Researcher: What surface of muconolactone D-isomerase does this 90-residue minibinder cover?
The target sequence is: MKILAIEHDPPNVTEDQFTKPLLVEEAQRAWELYQAGIIRELYFRADRYEAVLVLECADVDEARSVLETLPLMREKLIGFELIPLVAYPGFARLFAPEATAIPSETGAQ
The starting binder is: SEEVRKVVIELIKQGRLEDAAIYHVKHKGKEGLRELIELMKKYAPKEAAIFKKKFSPKHPKNRAILKQRIEDEYGAGKEDLDELFELMQQ

This is the structural model for those sequences.
């Protein structure tokens, strides 16, 4: 399944904790997860260096376990909110027998 | 030089303030940091406000990453970026 992971900064971290060796280790681990197909997409937010990841995992527990292998997670310098995703179902409506008549009602889930 | 200033202004006009800061500090160090801030406010006021918030003391990771970038690219400039960050917060 796809899981959205949104980074957040924990309180009480200092700039000196983000060392070059640690950031290199972080990039190396992120690269390994990307090459393994576990991280499908990775970004920083444009307004801050907080990651937005699209993960491919079996469930949220696996996603959490994988993210805990990141050096910055291991050192408790970052955290993640995990949001499991489902496919958008609405496009199927365009191919139903009445596809030329788009319903006027707001879509329920 | 004037060529450096022209490149900095062009980067700012594109909203590329981190690139502009790195380029300025590479070529000028601490010289003209207040002018750099005024150029950011003049040509990209919305982006300048985001830059100020992004590199506030409340976001130590953001400061560390930009300082690591200048160190990786040019081998110096971390202290000059610290001065820029402090001036931006005034």
């Amino acid at each position: 399944m796809k899981i959205l992971a949104i980074e957040h900064d924990p309180p009480n971290v200092t700039e000196d904790q983000f060392t070059k060796p640690l950031l290199v280790e972080e990039a190396q681990r992120a690269w390994e997860l990307y090459q393994a197909g576990i991280i499908r997409e990775l970004y920083f937010r444009a307004d801050r260096y907080e990651a937005v990841l699209v993960l491919e995992c079996a469930d949220v527990d696996e996603a959490r376990s994988v993210l805990e292998t990141l050096p910055l997670m291991r050192e408790k310098l970052i955290g993640f909110e995990l949001i499991p995703l489902v496919a958008y179902p609405g496009f199927a409506r365009l191919f139903a027998p009445e596809a030329t008549a788009i319903p006027s009602e707001t879509g329920a889930q | 030089s004037e060529e450096v200033r022209k490149v900095v202004i062009e980067l700012i006009k594109q909203g590329r303030l981190e690139d502009a800061a790195i380029y300025h500090v590479k070529h000028k160090g601490k010289e003209g940091l207040r002018e750099l801030i005024e150029l950011m406010k003049k040509y990209a006021p919305k982006e300048a406000a985001i830059f100020k918030k992004k590199f506030s003391p409340k976001h130590p990771k953001n400061r560390a990453i930009l300082k690591q970038r200048i160190e990786d690219e040019y081998g110096a400039g971390k202290e000059d970026l610290d001065e820029l960050f402090e001036l931006m917060q005034q």

Modeller: It covers the target loop from Arg45 to Glu50 and a neighbouring patch with greasy Phe18, Leu23 and Phe44 and charged Glu7, Glu15 and Lys20. The binder's fourth helix meets the loop, and its fifth spans the patch. All structures and binding outcomes here come from prediction, not measurement.

Researcher: What does editing the binder to Ile50Gln+Arg63Tyr do?

Modeller: It is disfavored by the calculation. Ile50, in the fourth helix, rests on target Asp47, and Arg63, in the fifth, on target Glu15. The edited binder has no reliable placement, so its contacts are unknown. Losing a positive charge beside Glu15 may matter, but either edit could be responsible.

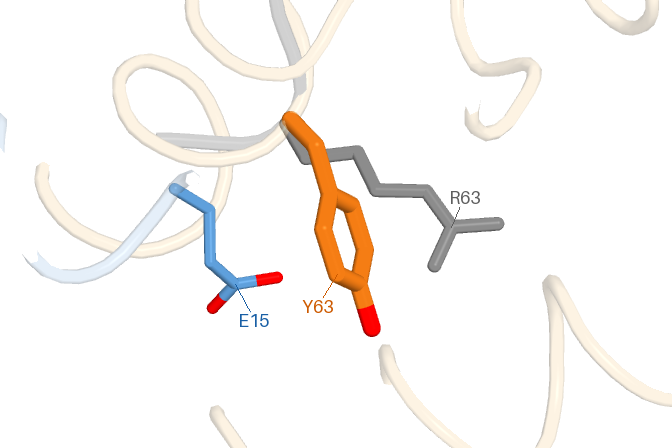
Arg63Tyr beside target Glu15, with the old side chain gray, the new one orange and target residues blue. Dashes in these pictures mark polar contacts in a single prediction; the description keeps to bonds found in a majority of the models.

Researcher: And Ile22Leu+His59Tyr on the starting design?

Modeller: Computed binding goes up, making this the incumbent, the best design so far. Position 22, in the second helix, has no lasting target contact either way. Neither does His59, in a binder loop, but the longer tyrosine lies against target Arg48 and hydrogen bonds to it. Binder Lys61 also gains a salt bridge to target Asp9. Tyrosine is a plausible contributor, though the edits are not separated.

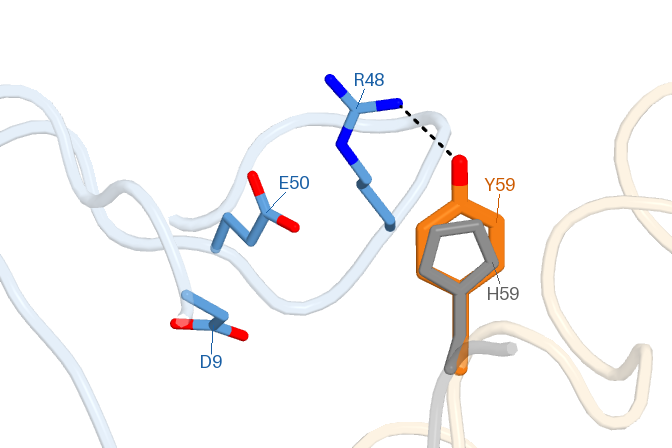
His59Tyr with target Asp9, Arg48 and Glu50.

Researcher: How does Ala21Val+Lys67Phe compare with that incumbent?

Modeller: It is predicted to bind much more weakly. Position 21 makes no consistent contact before or after. Lys67, in the fifth helix, forms a salt bridge with target Glu15, which uncharged phenylalanine only grazes. Binder Lys54 also loses its hydrogen bond to the backbone of target Ala46, and Lys61 its bridge to Asp9. The acidic Glu15 probably prefers a positive partner.

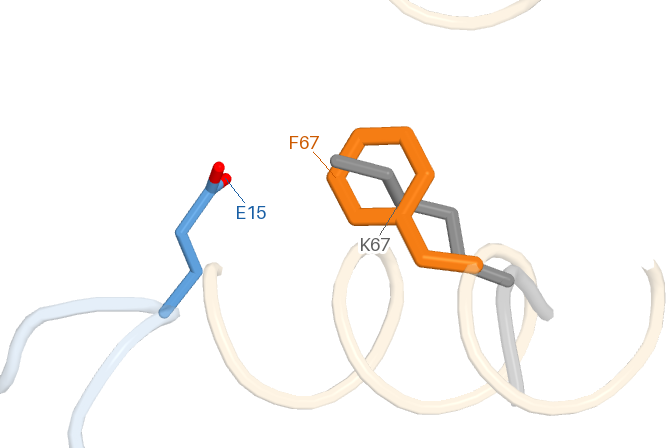
Lys67Phe beside target Glu15.

Researcher: What about Glu18Thr+Arg63Gln?

Modeller: Computed binding drops sharply. In the incumbent, Glu18 reaches from the second helix to hydrogen bond with target Tyr49, while Arg63 lies on target Glu15. The variant has no dependable pose. Threonine may be too short to reach, and glutamine lacks arginine's charge.

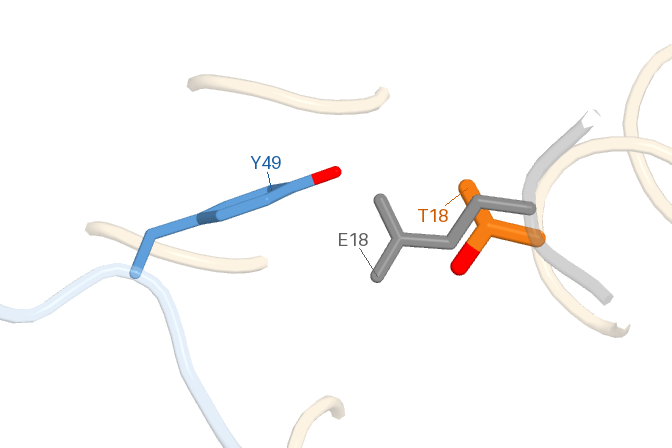
Glu18Thr beside target Tyr49.

Researcher: And Glu18Ala+Lys28Gly?

Modeller: That is a poorer predicted binder. Alanine cannot make the hydrogen bond to target Tyr49, and its position loses regular contact. Position 28 has no stable target contact either way, but glycine could loosen the second helix, so the lost bond may be only part of the cost.

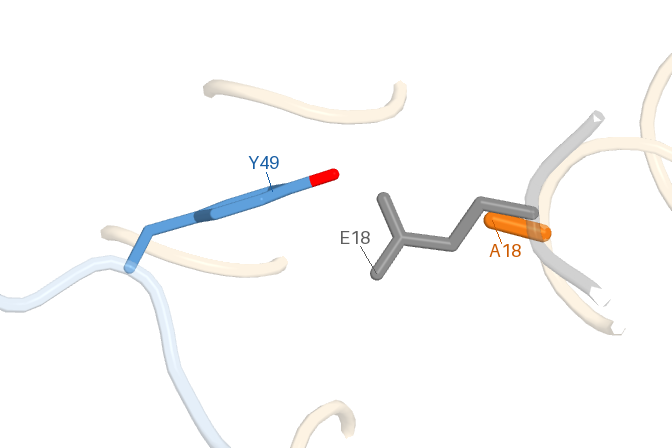
Glu18Ala beside target Tyr49.

Researcher: What happens with Glu18Ile+Ala64Leu?

Modeller: The calculation strongly disfavors it and cannot place the binder with confidence. Isoleucine has no polar group for target Tyr49. Ala64, in the fifth helix, sits against target Phe18, and although leucine suits an aromatic neighbour chemically, it may not fit there.

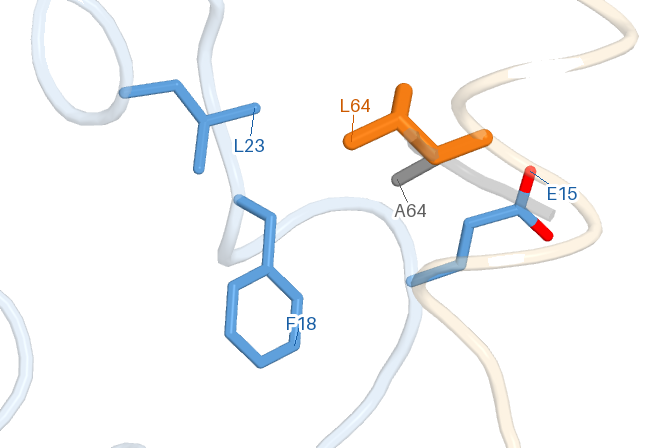
Ala64Leu with target Glu15, Phe18 and Leu23.

Researcher: Is Glu18Gln+Lys54Arg tolerated?

Modeller: It is a far poorer predicted binder. Lys54, in the fourth helix, lies along target Asp47, Arg48 and Tyr49 and hydrogen bonds to the Ala46 backbone. Arginine keeps the charge but has a broader tip, while glutamine keeps Glu18's length without its charge. Either might upset the fit to this loop, but no trustworthy pose shows which.

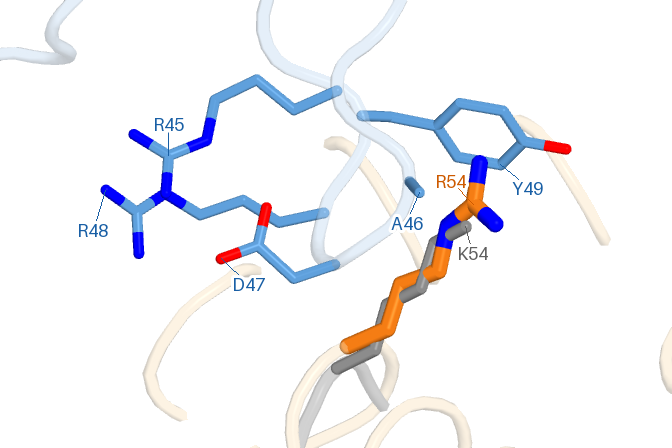
Lys54Arg with target residues Arg45 through Tyr49.

Researcher: How does Arg63Val+Lys67Tyr fare?

Modeller: Computed binding falls a long way, and the binder's position becomes uncertain. Both original side chains lie against target Glu15, with Lys67 forming the salt bridge. Removing two positive charges from beside that acid is a likely explanation.

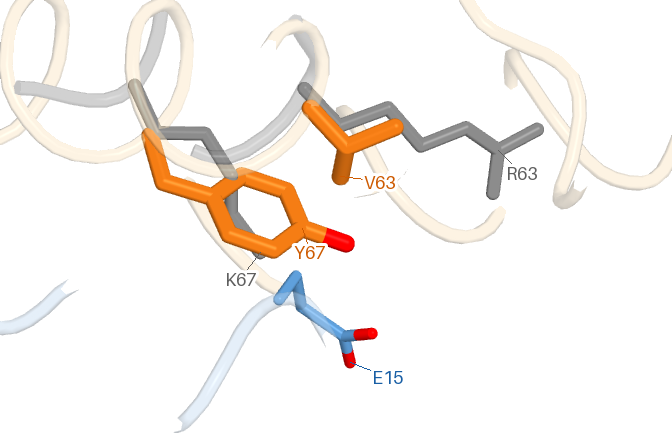
Lys67Tyr and Arg63Val beside target Glu15.

Researcher: And Lys61Leu+Arg63Leu?

Modeller: It is predicted to bind far more weakly, with no convincing placement. Lys61, in the fifth helix, forms salt bridges with target Glu7 and Asp9, touches Phe18 and Ile78, and hydrogen bonds to the Tyr49 backbone. Leucine can mimic lysine's greasy stem but not its charged tip. The second edit also removes a charge beside target Glu15, so the two costs cannot be told apart.

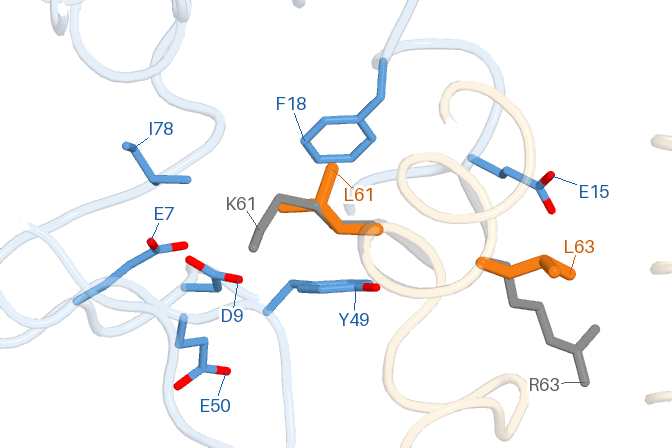
Lys61Leu and Arg63Leu laid onto the earlier design's pose, with target Glu7, Asp9, Glu15, Phe18, Tyr49, Glu50 and Ile78.

Researcher: What does Phe55Arg+Arg69Lys give?

Modeller: A much poorer predicted binder. Phe55, in the fourth helix, rests against target Tyr49, which Arg69, in the fifth, only brushes. The new contacts are unknown because the pose is unreliable. Trading an aromatic ring for a charge looks the more disruptive edit, but that is an inference.

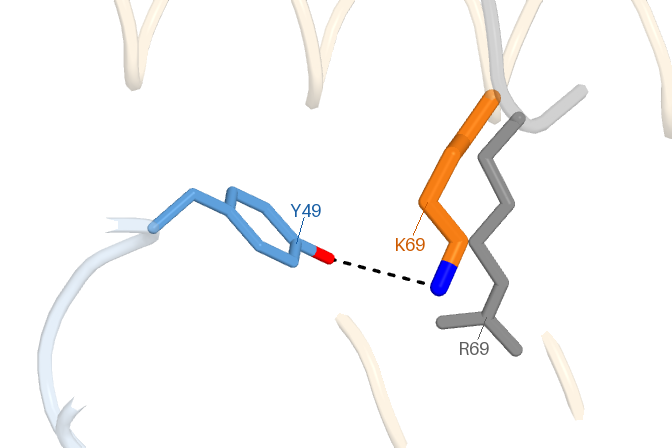
Arg69Lys beside target Tyr49.

Researcher: And Ala64Ser+Leu66Phe?

Modeller: Computed binding goes down. Serine keeps the contact with target Phe18 and adds a hydrogen bond to its backbone, while position 66, in the same helix, still only skims target Tyr49. Elsewhere, binder Lys54 loses its bond to Ala46, Phe55 its packing on Tyr49, and Gln68 its packing on Leu23. One new bond apparently does not repay those losses.

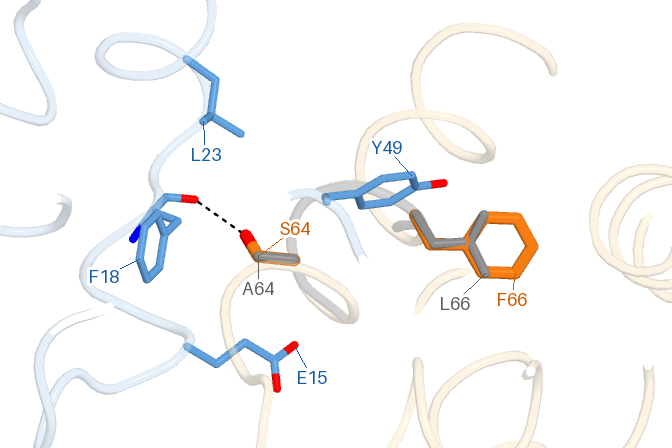
Ala64Ser and Leu66Phe with target Glu15, Phe18, Leu23 and Tyr49.

Researcher: What about Ile50Glu+Lys54Gln?

Modeller: The pair is disfavored by the calculation. Glu50 puts a negative charge near target Asp47, where isoleucine simply packs. Gln54 still touches target Asp47 and Arg48, but leaves Tyr49 and bonds to the backbone of Asp47 instead of Ala46. Binder Glu18 gains packing on Tyr49, while Lys61 loses its bridge to Asp9. Repulsion and a looser hold on the loop could both contribute.

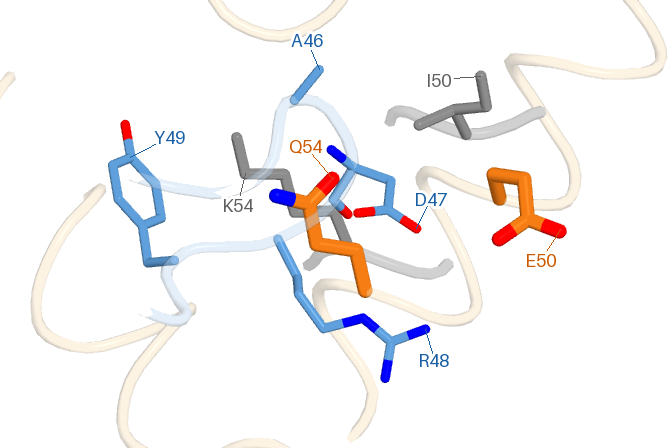
Lys54Gln and Ile50Glu with target Ala46, Asp47, Arg48 and Tyr49.

Researcher: How does Ile65Phe+Arg69Phe do?

Modeller: It is predicted to bind more weakly. In the fifth helix, Ile65 touches target Tyr49, and phenylalanine there reaches Leu23 and Phe44 as well. Phe69 gives up arginine's faint contact with Tyr49. With packing apparently extended, the contacts do not readily explain the decline.

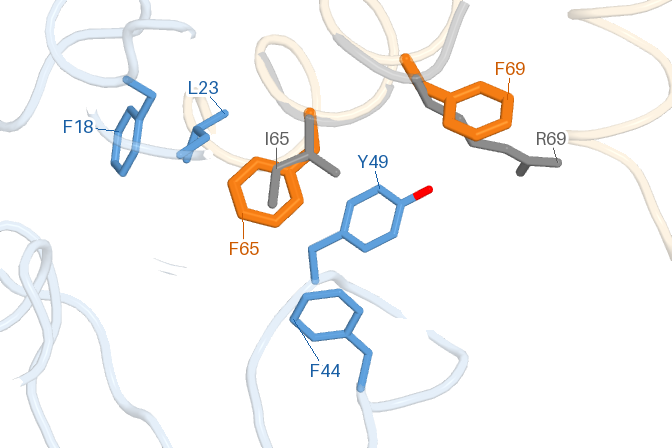
Ile65Phe and Arg69Phe with target Phe18, Leu23, Phe44 and Tyr49.

Researcher: And Lys54Glu+Asp72Ser?

Modeller: It is heavily disfavored by the calculation, and no pose is credible. Glutamate reverses the charge beside target Asp47 and cannot donate lysine's hydrogen bond to the Ala46 backbone. Asp72, in the fifth helix, has only marginal contact with target Lys20 in the incumbent, so I suspect position 54 more.

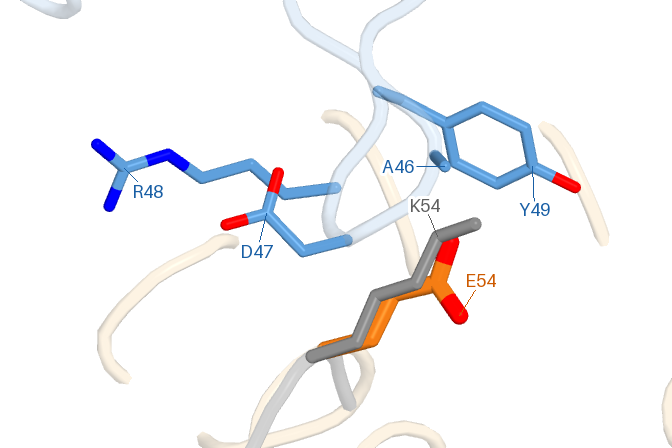
Lys54Glu with target Ala46, Asp47, Arg48 and Tyr49.

Researcher: What happens with Tyr59Ser+Asn62Ser?

Modeller: It is a better predicted binder and becomes the incumbent. Ser59 gives up tyrosine's packing and hydrogen bond with target Arg48. Asn62, in the fifth helix, touches target Arg48 and Tyr49 and bonds to the Tyr49 backbone, whereas serine hardly meets Tyr49. Binder Glu18 gains packing on Tyr49, and Lys61 loses its bridge to Asp9. These changes, mostly losses, do not account for the gain, though a smaller residue at 62 might ease crowding.

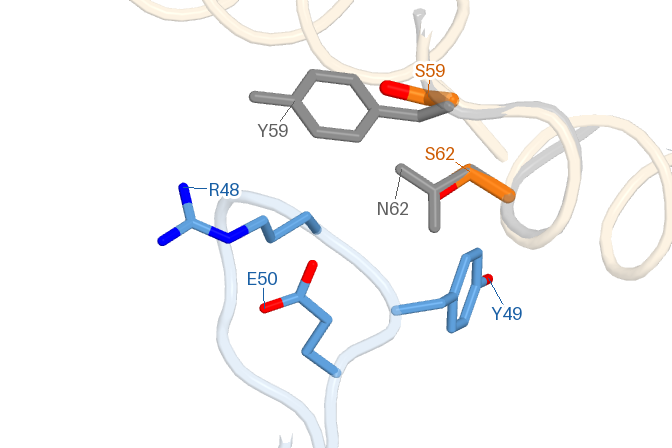
Asn62Ser and Tyr59Ser with target Arg48, Tyr49 and Glu50.

Researcher: And Ser59Tyr+Met88Leu on that incumbent?

Modeller: The calculation favors it, so both edits stay. Tyr59 again lies on target Arg48 and hydrogen bonds to it. Binder Ser62 now bonds to the backbone of target Tyr49, and Lys61 packs against Glu7, although Asp72 loses a salt bridge to Lys20. Position 88, in the sixth helix, makes no sustained target contact either way. Tyrosine may pair well with the small Ser62, but Met88Leu could contribute indirectly.

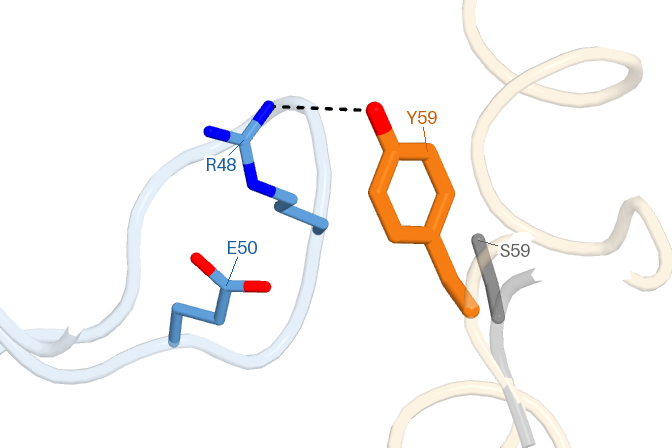
Ser59Tyr with target Arg48 and Glu50.

Researcher: Which design is best overall?

Modeller: That last one, which is the start with Ile22Leu+His59Tyr+Asn62Ser+Met88Leu. It is predicted to bind far more tightly than the start, with a confidently modelled interface.
Its sequence is: SEEVRKVVIELIKQGRLEDAALYHVKHKGKEGLRELIELMKKYAPKEAAIFKKKFSPKYPKSRAILKQRIEDEYGAGKEDLDELFELLQQ

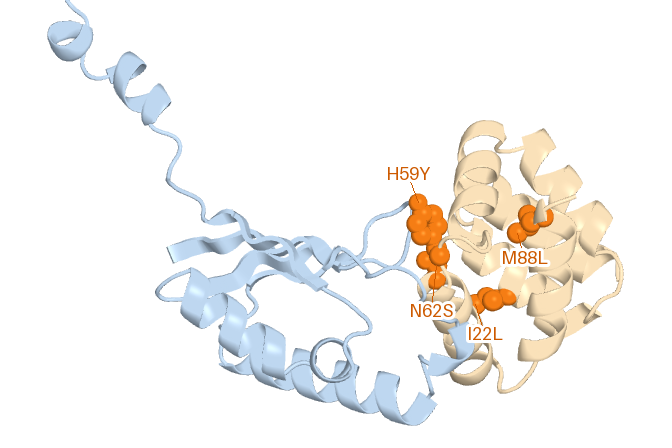
The whole final complex, with the target pale blue, the binder pale orange and side chains that differ from the start as orange spheres.

Researcher: So what does this target want from a binder?

Modeller: The predictions favor surrounding target Tyr49 with both polar and greasy partners: hydrogen bonds from binder Glu18, Lys61, Ser62 and Arg69, and packing from Phe55 and Ile65. Along the same target loop, they favor Lys54 reaching the Ala46 backbone, uncharged Ile50 by Asp47, and Tyr59 on Arg48, though a design without that tyrosine also improves.

On the neighbouring patch, they favor positive side chains facing the target's acids, with Lys61 at Glu7 and Arg63 and Lys67 at Glu15. Small Ala64 sits against target Phe18, and Gln68 rests on Lys20 and Leu23.

The calculation disfavors designs that remove those positive charges, put an acid beside target Asp47, or replace binder Glu18 or Lys54, even with similar residues. Extra bulk at binder positions 64 and 65 brings no predicted gain in the pairs tried. Because every edit comes with a partner, these preferences are inferences, firmest where several designs agree.